# Fitting a nanobody to the helices of Csm2

How does a binder grip a surface where charged and greasy side chains sit together? Covering hydrocarbon releases ordered water, but a buried charge loses its water and needs a partner in return. The helical site considered here poses both problems. It belongs to the bacterial CRISPR system Cms protein Csm2, and the binder is a nanobody.

Target sequence: MTGNALSLNKQANELGQYFAQGGERDRLSSSQIRNVLDKLQRMKSFDLTKLQLLRPLLAYAAGRHGGKVKELQKISDQAIQMVQNDQHFVNFKNFFEAIVAYHRYHGGK

Starting nanobody: QVQLVESGGGLVQAGGSLRLSCAASGFTGSPLIMAWYRQAPGKEREWVAAISEDDGSPKYADSVKGRFTISRDNAKNTVYLQMNSLKPEDTAVYYCYVYYYRSYWGQGTQVTVSA

This is the structural model for those sequences.
């Protein structure tokens, strides 16, 4: 998560649109990742241990649901591995939350 | 340096077929998303199809299901869109989209379907 905020927001919008589209079995549903989103939203600052524990939760969601949840899991897992400090954590949190927000904006459920 | 180069667009009569190609270079690993989008004049760019990184499974917008087929050749780092039974409403600039740590877009290739 070393990109600038304008670039991350643009990419989150593009990914949100991508995740909202497709048939029922393919497109992302926010319920599929609710547990991860809730835990991430409660984190106020960088905590390496809590952040690393999100990775198995994402993998579990991807394994249960398939479809585009698998692509979100891989994108998020790579981004978590790039987080090394408080600023990186803020960028990741904002990026993940923006993807979910834009997913809803583009008609996702 | 990452580059996406589309080819295969052109003019075709309704009912005809075209095959689009997207040659991807500069990636050191497998892109997480590989997709096609299109943009008609005066309209927003819309998603058409995607192919899964892990199992190669295709996904399609409802408007093209049964007519379009997405595939990829991992040896050539190339993604294809076979478009059959083309309609005038398929007329658009078609864009290759890749996500690999960030978004990448091709330059676009024009597809024109005449009545």
């Amino acid at each position: 998560m070393t990109g600038n905020a304008l670039s991350l927001n643009k990419q989150a919008n593009e990914l949100g649109q991508y995740f909202a589209q497709g048939g029922e079995r393919d497109r992302l549903s926010s319920s599929q990742i609710r547990n991860v989103l809730d835990k991430l939203q409660r984190m106020k600052s960088f905590d390496l241990t809590k952040l690393q524990l999100l990775r198995p939760l994402l993998a579990y969601a991807a394994g249960r649901h398939g479809g585009k949840v698998k692509e979100l899991q891989k994108i998020s897992d790579q981004a978590i591995q790039m987080v090394q400090n408080d600023q990186h954590f803020v960028n990741f949190k904002n990026f993940f939350e923006a993807i979910v927000a834009y997913h809803r904006y583009h008609g996702g459920k | 340096q990452v580059q996406l180069v589309e080819s295969g667009g052109g003019l075709v009569q309704a009912g005809g077929s075209l095959r689009l190609s997207c040659a991807a270079s500069g990636f050191t690993g497998s892109p997480l998303i590989m997709a096609w989008y299109r943009q008609a004049p005066g309209k927003e760019r819309e998603w058409v199809a995607a192919i899964s990184e892990d199992d190669g499974s295709p996904k399609y917008a409802d408007s093209v299901k049964g007519r379009f087929t997405i595939s990829r050749d991992n040896a050539k780092n190339t993604v294809y869109l076979q478009m059959n039974s083309l309609k005038p409403e398929d007329t658009a600039v078609y864009y290759c989209y890749v996500y690999y740590y960030r978004s990448y877009w091709g330059q676009g290739t024009q597809v024109t379907v005449s009545a």

All structures and outcomes here are model predictions, not experimental results. Numbering runs sequentially along each chain and follows no antibody scheme. Mutations are always in the nanobody, whose binding loops are CDR1, CDR2 and CDR3. Each mutant is built on, and compared with, the best design so far, called the incumbent.

## 1. Position 53

Glutamine in place of Glu53, in CDR2, is predicted to loosen the binder's hold. Glutamate forms a salt bridge with the target's Lys74, which glutamine only grazes. The two side chains are similar in size, so the lost charge is the likely cause. The starting design remains the incumbent.

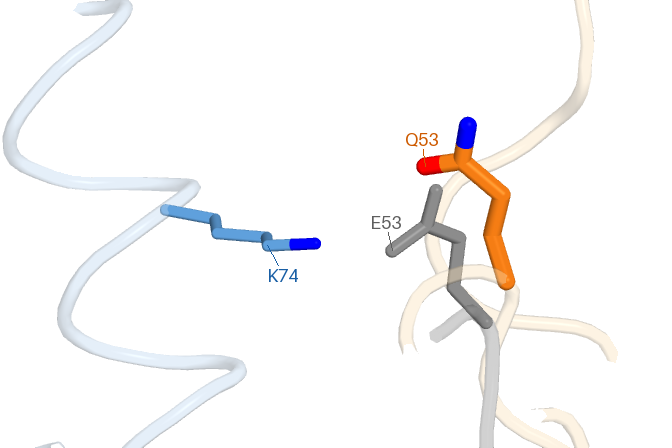
Glutamine in place of Glu53 near the target's Lys74, with the old side chain gray, the new one orange and target residues blue. Throughout, dashed lines are the polar contacts of just the one model drawn; the text follows the consensus of the predictions, so the two can differ.

## 2. Positions 59 and 102

Valine in place of Lys59 (CDR2), with threonine in place of Arg102 (CDR3), greatly hinders predicted binding. Lys59 lies against the target's Asp26 and Lys68 and pairs with its Glu71, while Arg102 hardly meets the target. The mutant has no reliable modelled placement and is dropped. Valine may lack the reach, though neither mutation is tested alone.

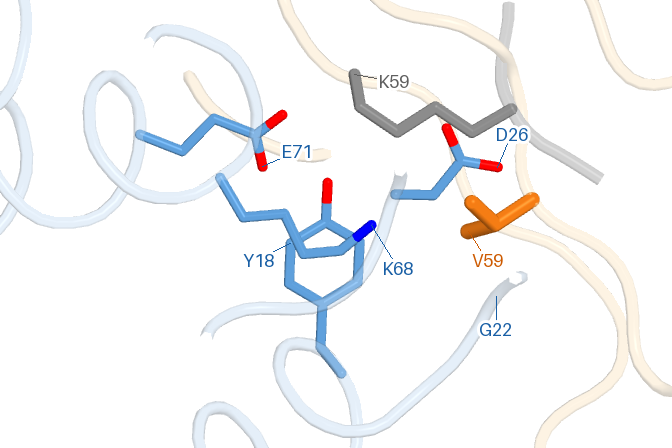
Valine in place of Lys59, with the target's Tyr18, Asp26, Lys68 and Glu71.

## 3. Positions 59 and 97

With tyrosine in place of Lys59 and tryptophan in place of Tyr97 (CDR3), the interface is expected to bind better. Tyr59 gives up the salt bridge but rests against the target's Asp26, Gly67 and Lys68. Where Tyr97 only brushes the target's Glu14 and Leu15, tryptophan covers both and hydrogen-bonds to Glu14, presumably through its ring NH.

Nearby, the binder's Ser52 bonds to the target's Glu71 and its Asp55 pairs with the target's Lys70, although Glu53 loses its bridge. The mutations share the credit, and both enter the incumbent.

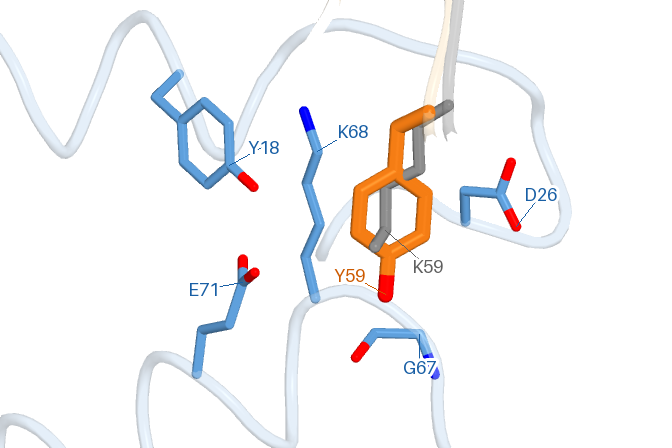
Tyrosine in place of Lys59, with the target's Tyr18, Asp26, Gly67, Lys68 and Glu71.

## 4. Positions 32, 57 and 101

Calculations indicate that isoleucine in place of Leu32 (CDR1), asparagine in place of Ser57 (CDR2) and glutamine in place of Tyr101 (CDR3) together favor complex formation. Ile32 keeps leucine's contacts with the target's Lys74 and Ile75 and adds Glu71. Position 57 has no lasting contact either way, and Gln101 merely skims the target's Gln78, where tyrosine sat snugly.

Glu53 regains its bridge while other contacts lapse, including Ser52's hydrogen bond. The source of the gain is unresolved, and all three mutations are carried forward.

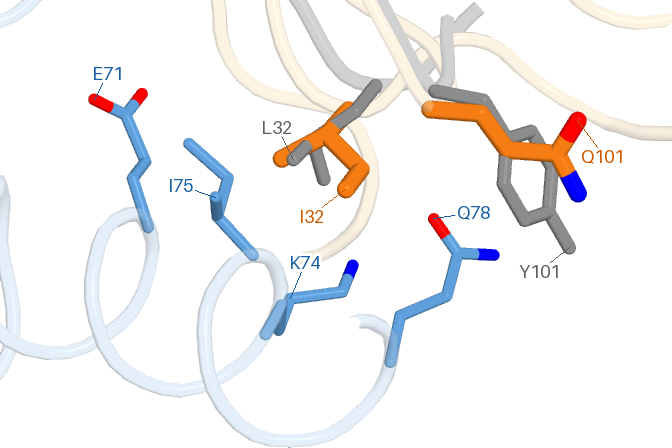
Isoleucine in place of Leu32 and glutamine in place of Tyr101, with the target's Glu71, Lys74, Ile75 and Gln78.

## 5. Positions 33, 97 and 103

Histidine in place of Ile33 (CDR1), tyrosine in place of Trp97 and threonine in place of Ser103 (CDR3) badly hurt predicted binding. His33 stays against the target's Tyr18 and hydrogen-bonds to its Glu71, which isoleucine only leans on. However, positions 97 and 103 both lose their hydrogen bonds to the target's Glu14. Covering that carboxylate with fewer partners is plausibly costly. The incumbent stands.

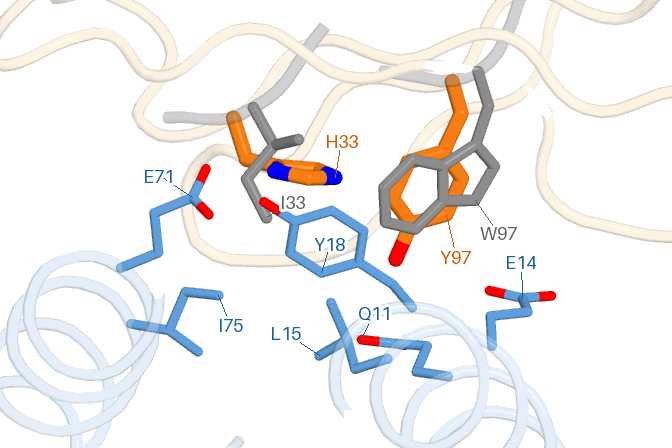
Tyrosine in place of Trp97 and histidine in place of Ile33, with the target's Glu14, Leu15, Tyr18 and Glu71.

## 6. Position 100

Proline in place of Tyr100, in CDR3, tightens the predicted hold. Tyrosine scarcely reaches the target's Gln78, whereas proline's backbone hydrogen-bonds to it. Proline has no backbone NH, so its carbonyl must be the acceptor. The binder's Gln101 also settles against that residue, and Arg102 engages the target's Ser7 and Gln11. The ring may hold the loop in a suitable shape. This mutant becomes the incumbent.

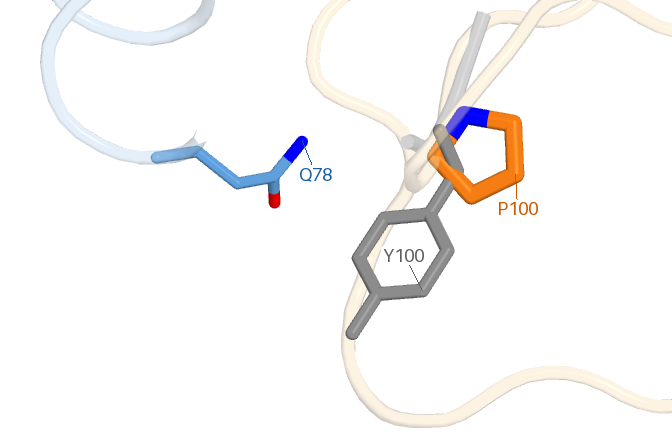
Proline in place of Tyr100, with the target's Gln78.

## 7. Positions 52 and 100

Tyrosine in place of Ser52 (CDR2), with threonine in place of Pro100, strongly hinders modelled binding. Like serine, Tyr52 touches the target's Glu71, and it adds a hydrogen bond to the backbone of the target's Lys70. Yet the binder's Ile32 and Ile33 come away from Glu71, and Thr100 lacks proline's bond to the target's Gln78. Crowding, a slacker loop or both could be responsible. Neither mutation is kept.

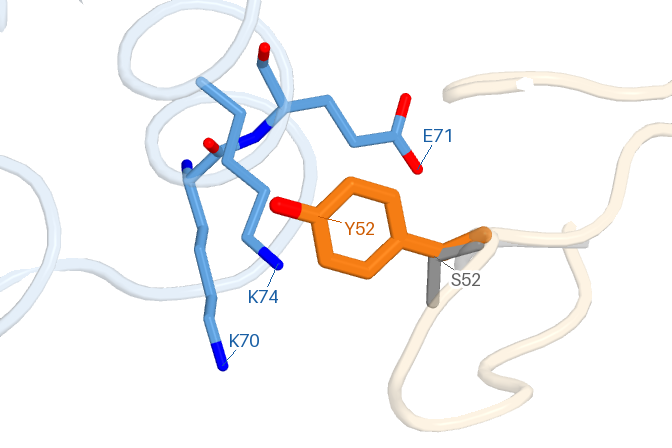
Tyrosine in place of Ser52, with the target's Lys70, Glu71 and Lys74.

## 8. Position 101

With serine in place of Gln101, the interface is predicted to bind about the same. Glutamine lies against the target's Gln78 and serine makes only glancing contact, so this side-chain contact seems to be worth little. The incumbent keeps glutamine.

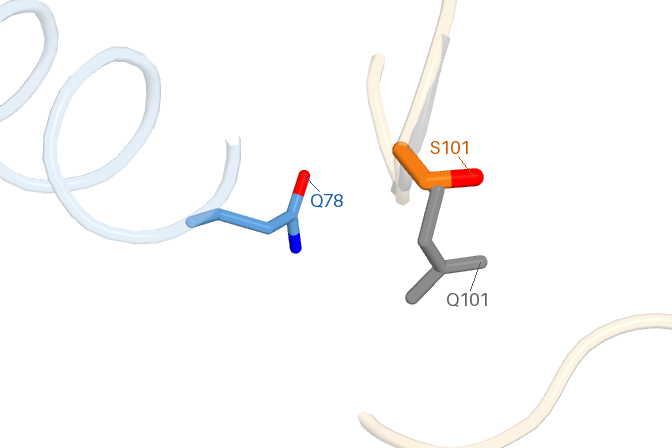
Serine in place of Gln101, with the target's Gln78.

## 9. Position 33

Calculations indicate that asparagine in place of Ile33 strongly disfavors complex formation. Isoleucine nestles against the target's Tyr18 and Glu71, and without it the model cannot place the binder with confidence. A polar amide is probably a poor substitute for branched hydrocarbon beside that aromatic ring. Ile33 stays.

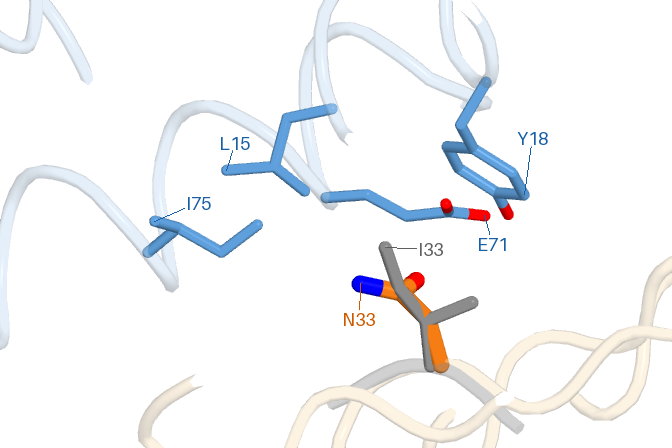
Asparagine in place of Ile33, with the target's Leu15, Tyr18, Glu71 and Ile75.

## 10. Positions 97 and 103

Tyrosine in place of Trp97 and threonine in place of Ser103 severely hurt predicted binding. Both original residues hydrogen-bond to the target's Glu14, and no dependable complex emerges once they are replaced. This pair, seen in mutant 5, is thus damaging without His33, although the two shares remain unknown. The incumbent is unchanged.

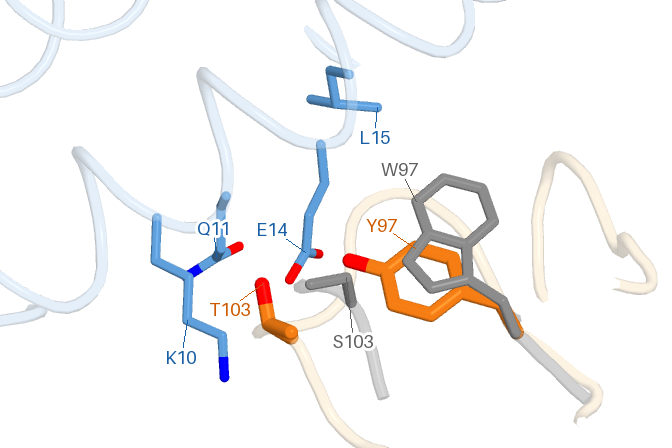
Threonine in place of Ser103 and tyrosine in place of Trp97, laid onto the earlier design's pose, with the target's Lys10, Gln11, Glu14 and Leu15.

## 11. Position 97

Lysine in place of Trp97 leaves the predicted hold far looser. Lysine forms a salt bridge with the target's Glu14 but loses tryptophan's contact with its Leu15. The binder also moves, pulling Ile33 off the target's Glu71 and Tyr99 off its Ile75. Charge pairing apparently cannot replace a broad ring that both bonds and covers. Trp97 is retained.

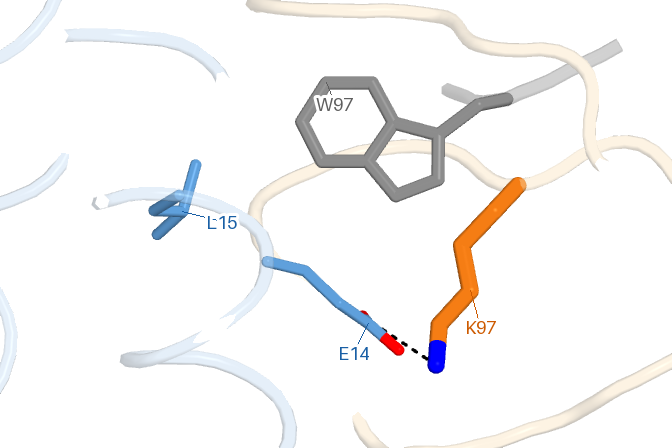
Lysine in place of Trp97, with the target's Glu14 and Leu15.

## 12. Positions 33 and 103

Tyrosine in place of Ile33, with glutamate in place of Ser103, is expected to hinder binding greatly. No trustworthy placement is found, so explanations come from the incumbent's contacts. Tyrosine may be too large for isoleucine's space beside the target's Tyr18, and glutamate would put a like charge where serine bonds to the target's Glu14. Both are discarded.

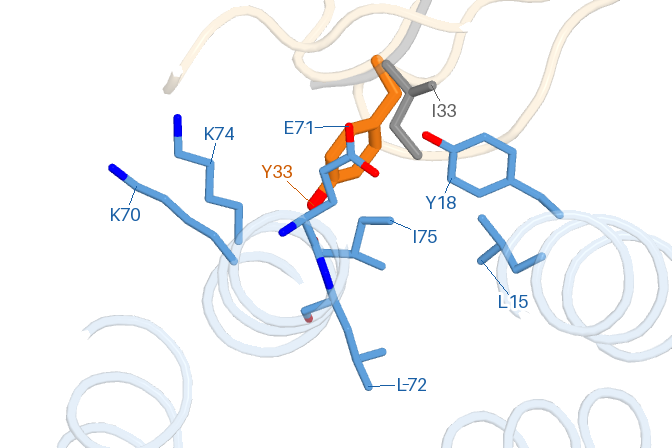
Tyrosine in place of Ile33, laid onto the earlier design's pose, with the target's Leu15, Tyr18, Glu71 and Ile75.

## 13. Positions 59, 97 and 103

With threonine in place of both Tyr59 and Trp97, and histidine in place of Ser103, the modelled interface binds far worse. The binder sits differently. Thr59 leaves the target's Asp26 and Lys68 for its Gln21, Thr97 finds no stable partner, and His103 trades the target's Gln11 and Glu14 for its Lys10. Removing two large rings may leave too little to hold the original arrangement. The incumbent stays.

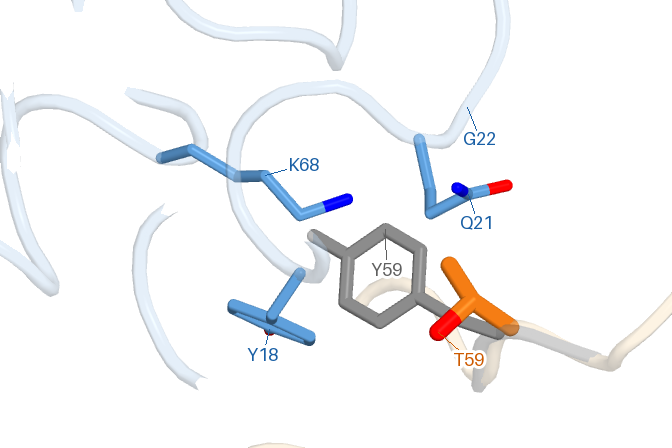
Threonine in place of Tyr59, the old binder laid onto the new pose, with the target's Tyr18, Gln21, Gly22 and Lys68.

## 14. Position 53

Calculations indicate that leucine in place of Glu53 disfavors complex formation. The salt bridge to the target's Lys74 disappears, and leucine makes no lasting contact in return. As with glutamine, the missing negative charge is the simplest explanation. Glu53 is kept.

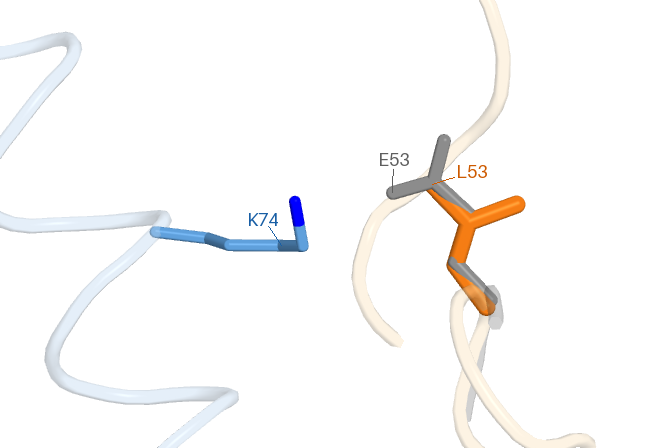
Leucine in place of Glu53, with the target's Lys74.

## 15. Positions 32, 59 and 99

Asparagine in place of Ile32, valine in place of Tyr59 and isoleucine in place of Tyr99 (CDR3) greatly hurt predicted binding. In the incumbent, Ile32 and Tyr99 both touch the target's Ile75, and Tyr99 also covers its Leu15. The mutant's position is too uncertain to read contacts from. Lost nonpolar surface in all three loops is a plausible cause, and the mutant is set aside.

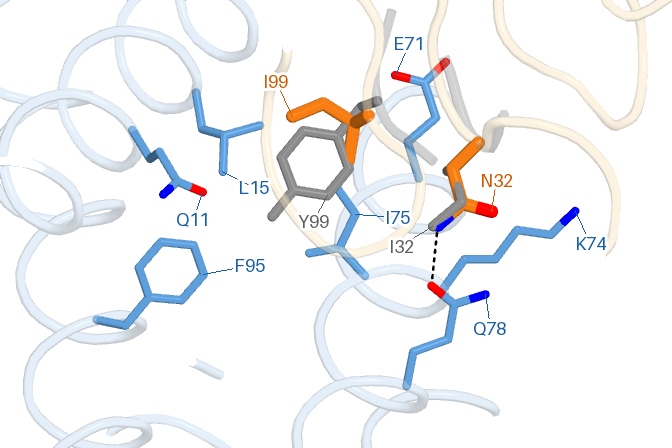
Isoleucine in place of Tyr99 and asparagine in place of Ile32, with the target's Leu15, Lys74, Ile75 and Gln78.

## 16. Positions 59, 99 and 103

Phenylalanine in place of Tyr59, tryptophan in place of Tyr99 and arginine in place of Ser103 leave the predicted hold much looser. Both new rings keep the old contacts and add more, Phe59 with the target's Gly67 and Glu71, and Trp99 with its Gln11 and Phe95. But Arg103 loses serine's hydrogen bonds, Trp97 leaves the target's Leu15, and Pro100 releases its Gln78. These losses may outweigh the added surface. Nothing is carried forward.

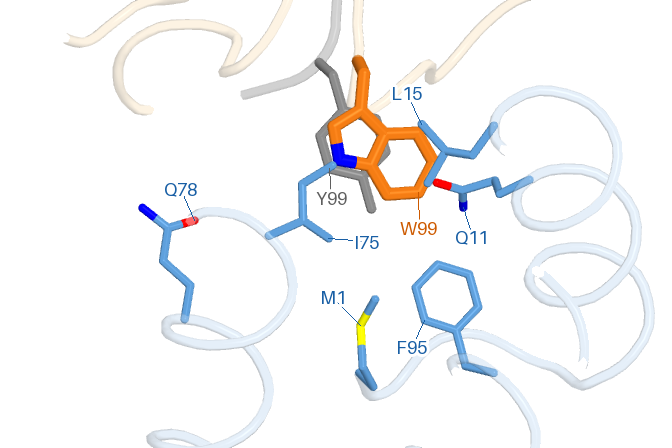
Tryptophan in place of Tyr99, with the target's Gln11, Leu15, Ile75 and Phe95.

## 17. Positions 52 and 99

Threonine in place of Ser52, with tryptophan in place of Tyr99, markedly hinders predicted binding. Thr52 keeps serine's contact with the target's Glu71, Trp99 again extends to its Gln11 and Phe95, and Arg102 loses its bond to the target's Ser7. These contacts do not explain so large a drop. Tryptophan at 99 is suspect, but is never tested alone. The incumbent stands.

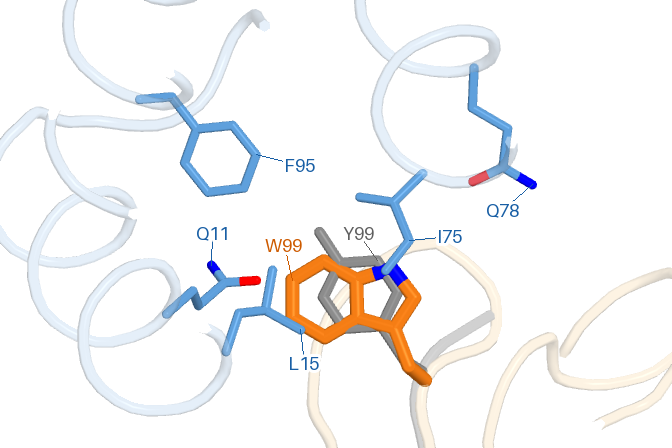
Tryptophan in place of Tyr99, with the target's Leu15, Ile75, Gln78 and Phe95.

## The resulting design

The best design overall is mutant 6, carrying Ile32, Asn57, Tyr59, Trp97, Pro100 and Gln101. It is predicted to bind far better than the starting nanobody, with a confidently modelled interface.

Final nanobody: QVQLVESGGGLVQAGGSLRLSCAASGFTGSPIIMAWYRQAPGKEREWVAAISEDDGNPYYADSVKGRFTISRDNAKNTVYLQMNSLKPEDTAVYYCWVYPQRSYWGQGTQVTVSA

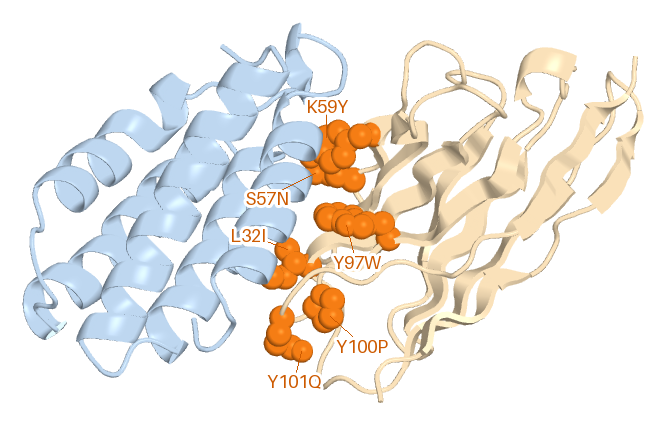
The final complex, with the target pale blue, the binder pale orange and side chains that differ from the start as orange spheres.

## What Csm2 asks of a binder

The predictions favor nonpolar cover for the target's Leu15, Tyr18 and Ile75, supplied by the binder's Ile32, Ile33, Trp97 and Tyr99. They favor neutral hydrogen-bond donors around the target's Glu14, from Trp97, Ser103 and the framework's Trp105, and an acid at binder position 53 facing the target's Lys74. Proline at 100 suits the backbone bond to the target's Gln78, while position 101 accepts glutamine or serine.

Single mutations argue against asparagine at 33, lysine at 97 and removing the charge at 53. Combined mutations suggest, less firmly, keeping a long or aromatic side chain at 59, serine at 52 and 103, and tyrosine at 99. Above all, the predictions favor preserving the overall fit, since an added salt bridge or a larger ring can accompany much weaker modelled binding.